Researcher: A phenylalanine on a helix sits amid the site on our target, a thioesterase superfamily protein. The binder is a nanobody, numbered sequentially along its chain.

The target sequence is: MDNGICEAVVKHDKKYDGIYESFHGGLLMTVADSISAFALLTLAGAEAKITTTDMNIRFLAACRTDVRAVARVIKHGRTLAPVAVDLYDMNNVHVAVAQVNYIILKPFNG

The starting nanobody is: EVQLQASGGGLVQPGGSLRLSCAASGITVSSYIMSWYRQAPGKQREVVATIFSNGLLIYQDSVEGRFTISRDMAKNTVYLQMNSLKPEDTAVYFCNARTLGLDAENYWGQGTQVTVSS

Modeller: Every structure and binding verdict here is a prediction from a modelled interface, not a measurement.

Researcher: In the binder's CDR2, Leu56 touches target Val10, and Ile58 lies against target Met1, Cys6, Ile35 and Phe38. Evaluate L56K/I58T: better binder, worse, or equivalent?

Modeller: A far worse binder, by prediction. No reliable pose emerges, plausibly because both replacements are too polar for this hydrophobic patch.

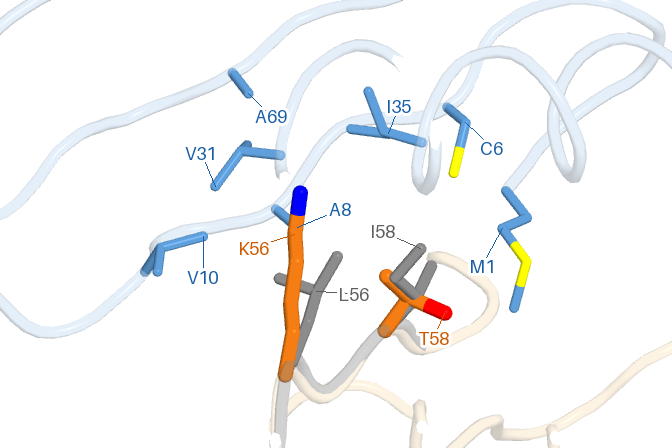
L56K/I58T laid onto the earlier pose near target Val10 and Ile35, with old side chains gray, new ones orange and target residues blue. These views use one predicted model apiece and draw its polar contacts as dashes; the text follows the consensus of the predictions, so the two can differ.

Researcher: Binder Thr50 rests on target Phe38, while Asn106 in CDR3 hydrogen-bonds to target Glu47 and touches Phe108. Could T50I/N106V give a tighter hold?

Modeller: No, the predicted hold is looser. Ile50 still meets Phe38, but Val106 only grazes target Ala46 and Glu47. Valine's side chain cannot hydrogen-bond, which may contribute.

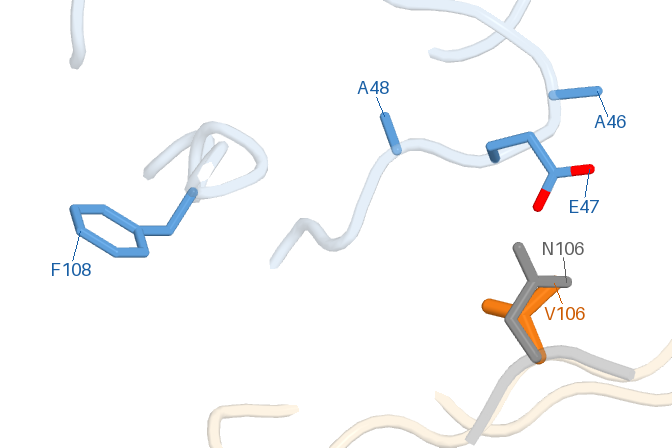
N106V beside target Glu47 and Phe108.

Researcher: With binder Thr50 on target Phe38 and Leu56 on Val10, does T50S/L56D improve binding?

Modeller: No, predicted binding declines. Ser50 keeps its contact, while Asp56 merely brushes target Val10 and Lys11. A charged group probably substitutes poorly for leucine here.

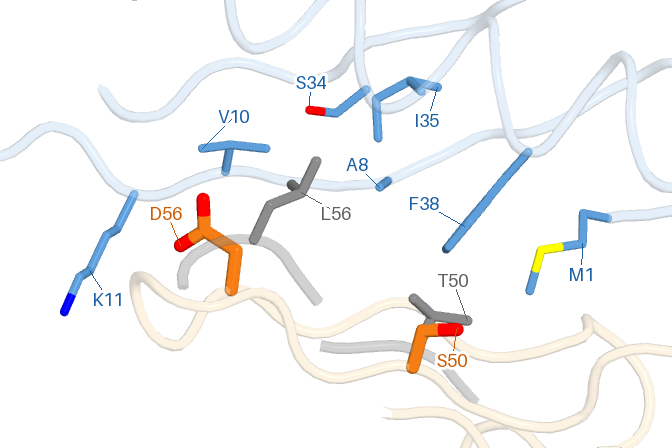
T50S/L56D with target Val10, Lys11 and Phe38.

Researcher: Ser35 in CDR1 grazes target Phe38, and Leu102 in CDR3 touches target Thr51 and makes a backbone hydrogen bond to Lys49. Is S35E/L102R better, worse, or equivalent?

Modeller: Far worse, as modelled. There is no dependable pose to explain it, though two long, charged side chains may be hard to accommodate.

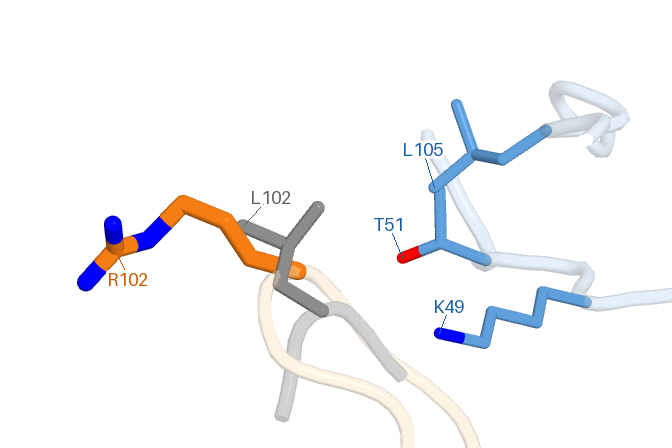
L102R near target Lys49 and Thr51.

Researcher: Could S35T/N106G tighten the hold, replacing the serine near target Phe38 and the asparagine on Glu47 and Phe108?

Modeller: No, a looser hold is expected. Thr35 makes no stable contact, and Gly106 scarcely reaches Phe108. Losing the Glu47 hydrogen bond is again a possible cause.

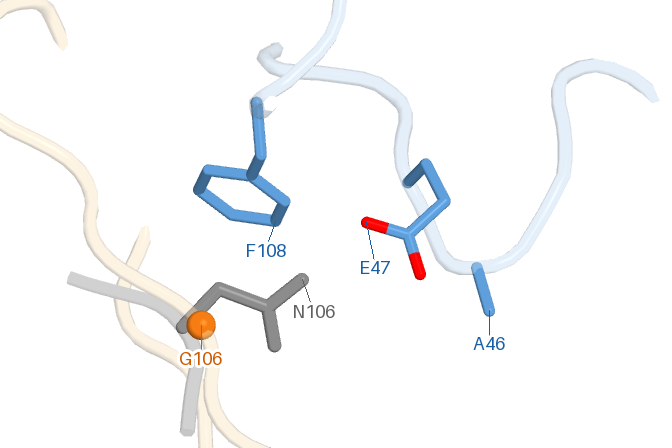
N106G with target Glu47 and Phe108.

Researcher: Ile33 in CDR1 leans on target Phe38, and Ala104 in CDR3 on target Phe108. Does I33N/A104G improve binding?

Modeller: Yes, predicted binding improves, making this the working design. Asn33 stays on Phe38, Gly104 only skims target Lys49 and Phe108, and binder Leu100 gains contact with target Ala37. Glycine may help the loop settle, but neither mutation can be credited alone.

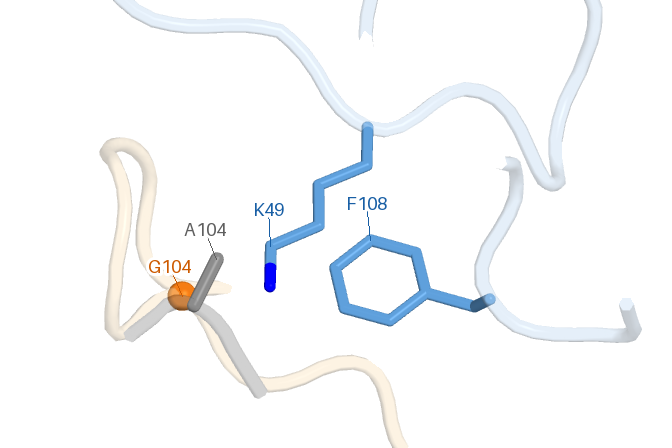
A104G near target Lys49 and Phe108.

Researcher: Binder Asn33 touches target Phe38, and Tyr59 in CDR2 pairs backbones with target Met1. How does N33W/Y59F rate?

Modeller: As a much worse binder, by prediction. Trp33 covers target Ser34, Ala37 and Phe38, but binder Phe59 and Asp61 both lack their hydrogen bonds to Met1. The bulky tryptophan may nudge the binder out of register.

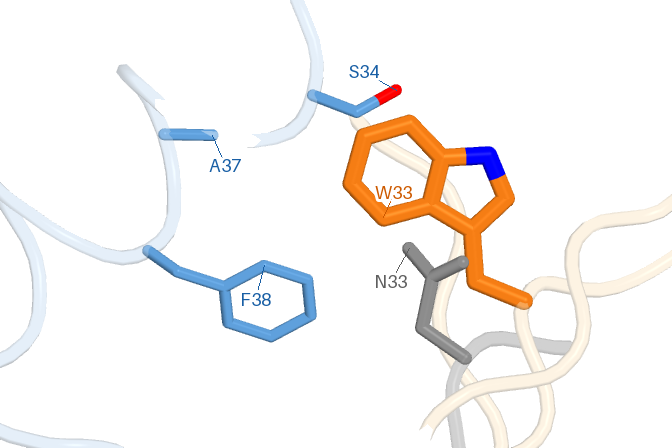
N33W with target Ser34, Ala37 and Phe38.

Researcher: Binder Tyr59 bonds to target Met1, and Leu100 in CDR3 rests on target Ala37. Could Y59N/L100Q hold tighter?

Modeller: No, the computed hold is far looser. The pose shifts, leaving Asn59 grazing target Glu7 and Gln100 with only faint contacts around Ala37 and Ile50. Binder Asn33 and Phe52 leave target Phe38. Glutamine may be too polar for its spot.

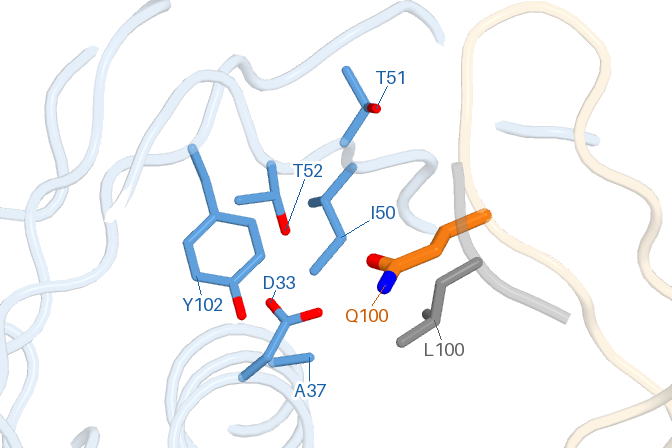
L100Q among target Ala37, Ile50 and Thr51.

Researcher: Does L100S alone, replacing that leucine on target Ala37, improve on the working design?

Modeller: No, predicted binding declines sharply. Ser100 finds no lasting partner, and the binder shifts, losing contacts with target Phe38 and Ala46. This single mutation suggests that a hydrophobic side chain here steadies the whole pose.

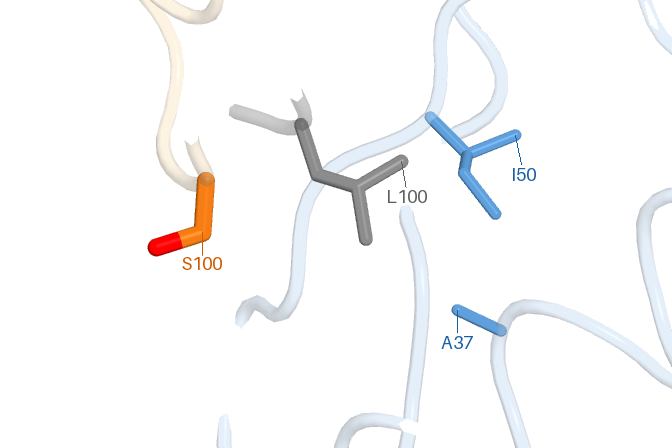
L100S near target Ala37 and Ile50.

Researcher: Gly101 in CDR3 shares a backbone hydrogen bond with Ile50, on a target strand. Evaluate G101Y.

Modeller: A far worse binder is predicted. Tyr101 just brushes target Thr51, the Ile50 bond is gone, and binder Asn106 loses target Glu47 and Phe108. Glycine's small size probably lets the backbones meet.

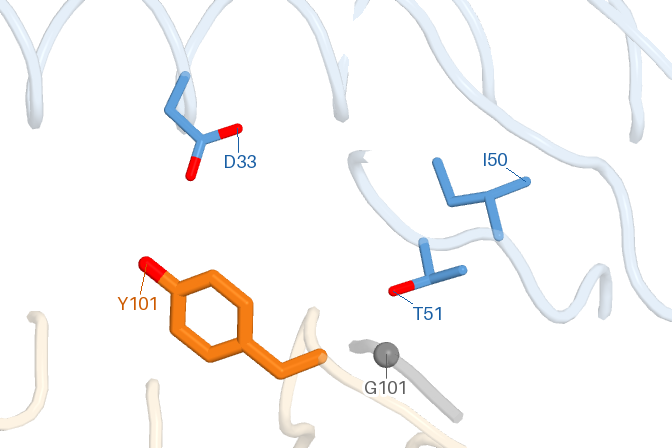
G101Y beside target Ile50 and Thr51.

Researcher: Arg98 in CDR3 lies against target Leu41 and hydrogen-bonds to the backbone of Ala46 and Ala48. Binder Leu102 engages target Lys49 and Thr51. Could R98H/L102S tighten the hold?

Modeller: No, the modelled hold is much looser. Neither new residue keeps a steady contact, and the pose moves. Histidine likely lacks arginine's reach to that target loop, though the lost leucine may matter too.

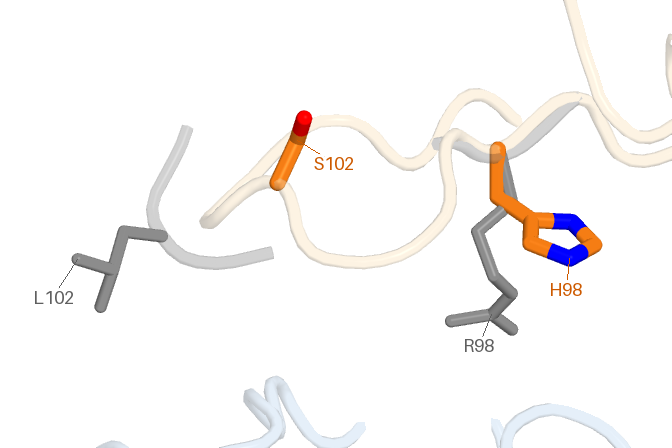
R98H/L102S, with the old binder laid onto the new pose.

Researcher: Asn54 in CDR2 skims target Thr30 and Ser34. Binder Asn106 bonds to target Glu47 and the Ala46 backbone, and touches Phe108. Does N54G/N106D improve binding?

Modeller: No, predicted binding falls steeply, with no trustworthy pose. Asp106 would place a negative charge beside Glu47, so repulsion is one candidate.

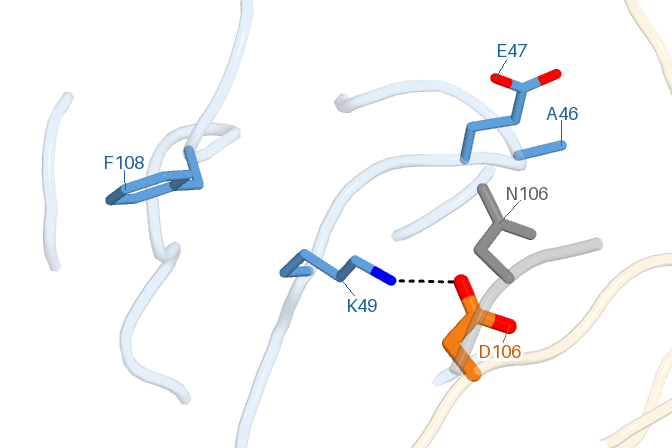
N106D near target Ala46, Glu47 and Phe108.

Researcher: R98Y alone replaces the arginine engaging target Leu41, Ala46 and Ala48. Better binder, worse, or equivalent?

Modeller: Worse, by prediction. Tyr98 only grazes target Ser34 and Phe38 in a shifted pose. An aromatic ring apparently cannot replace arginine's multiple hydrogen-bond donors.

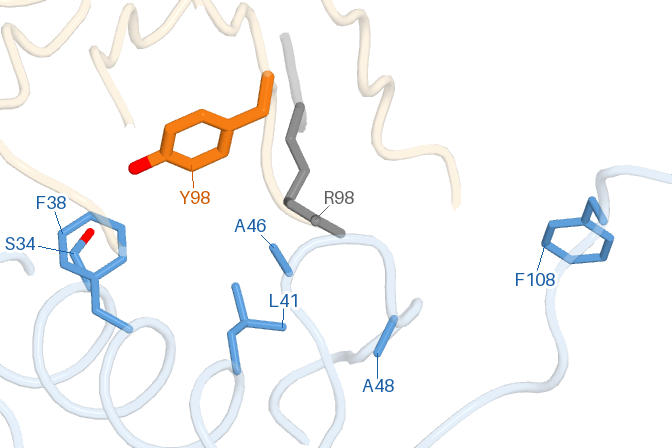
R98Y with target Phe38, Leu41, Ala46 and Ala48.

Researcher: In CDR2, Phe52 sits on target Ser34 and Phe38, and Ile58 on target Met1, Cys6, Ala8 and Phe38. Could F52D/I58Y give a tighter hold?

Modeller: Yes, a tighter hold is predicted, and this becomes the working design. Asp52 hydrogen-bonds to Ser34. Tyr58 keeps isoleucine's contacts, adds target Ile35, and bonds to Ser34 and the Ile35 backbone. Together, these polar links to the helix probably outweigh the lost phenylalanine and binder Leu100 easing off target Ala37.

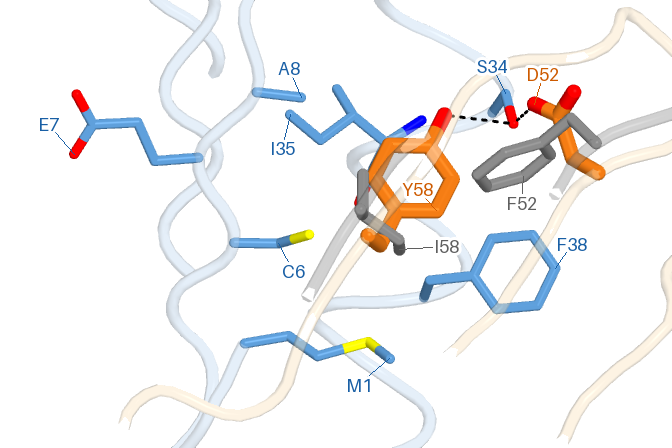
F52D/I58Y with target Ser34, Ile35 and Phe38.

Researcher: Binder Leu100 now only brushes target Ala37, Leu41 and Ile50. Does L100I improve binding?

Modeller: Yes, computed binding improves, and the mutation joins the working design. Ile100 settles against target Ile50. Branching nearer the backbone seems to fit better while staying hydrophobic.

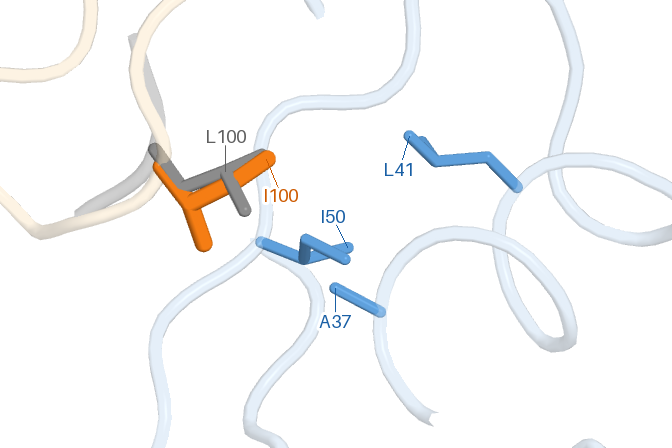
L100I among target Ala37, Leu41 and Ile50.

Researcher: Binder Tyr59 pairs with target Met1, and Arg98 engages target Leu41, Ala46 and Ala48. Evaluate Y59M/R98S.

Modeller: A far worse binder, as predicted, without a reliable pose. Serine is probably too short for arginine's bonds, although Y59M's share is unknown.

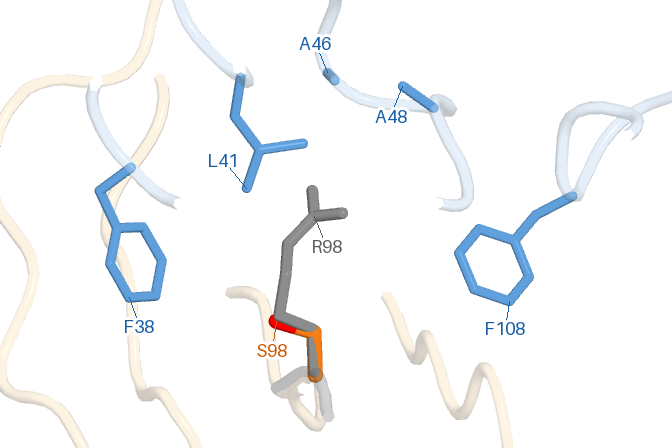
R98S laid onto the earlier pose near target Leu41, Ala46 and Ala48.

Researcher: Which design is best overall?

Modeller: The one carrying I33N/F52D/I58Y/L100I/A104G. It is predicted to bind far better than the start, with a confidently modelled interface.

Its sequence is: EVQLQASGGGLVQPGGSLRLSCAASGITVSSYNMSWYRQAPGKQREVVATIDSNGLLYYQDSVEGRFTISRDMAKNTVYLQMNSLKPEDTAVYFCNARTIGLDGENYWGQGTQVTVSS

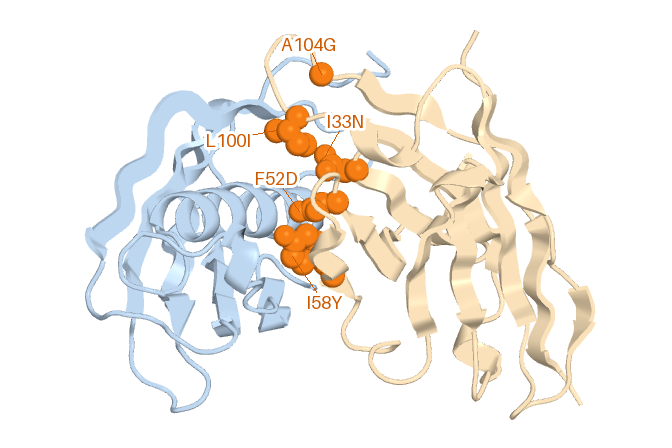
The final complex, target pale blue and binder pale orange, with side chains that differ from the start as orange spheres.

Researcher: What does this target want from a binder?

Modeller: The predictions favor surrounding target Phe38 with binder Asn33, Thr50 and Tyr58, while Asp52 and Tyr58 together hydrogen-bond to target Ser34. Hydrophobic binder Leu56 covers target Val10 and Val31, and binder Tyr59 and Asp61 bond to the backbone of target Met1.

In CDR3, they favor arginine at 98 to reach the target loop, a branched hydrophobic residue at 100, glycine at 101 and leucine at 102 along the target strand, and neutral, polar asparagine at 106. Framework Tyr37 and Trp108 add aromatic contact with target Ala46.

They disfavor replacing Arg98, a small polar residue at 100, and bulk at 101. Charge at 56, tryptophan at 33, and replacing Tyr59, Leu102 or Asn106 also look unfavorable, though that evidence comes only from paired mutations.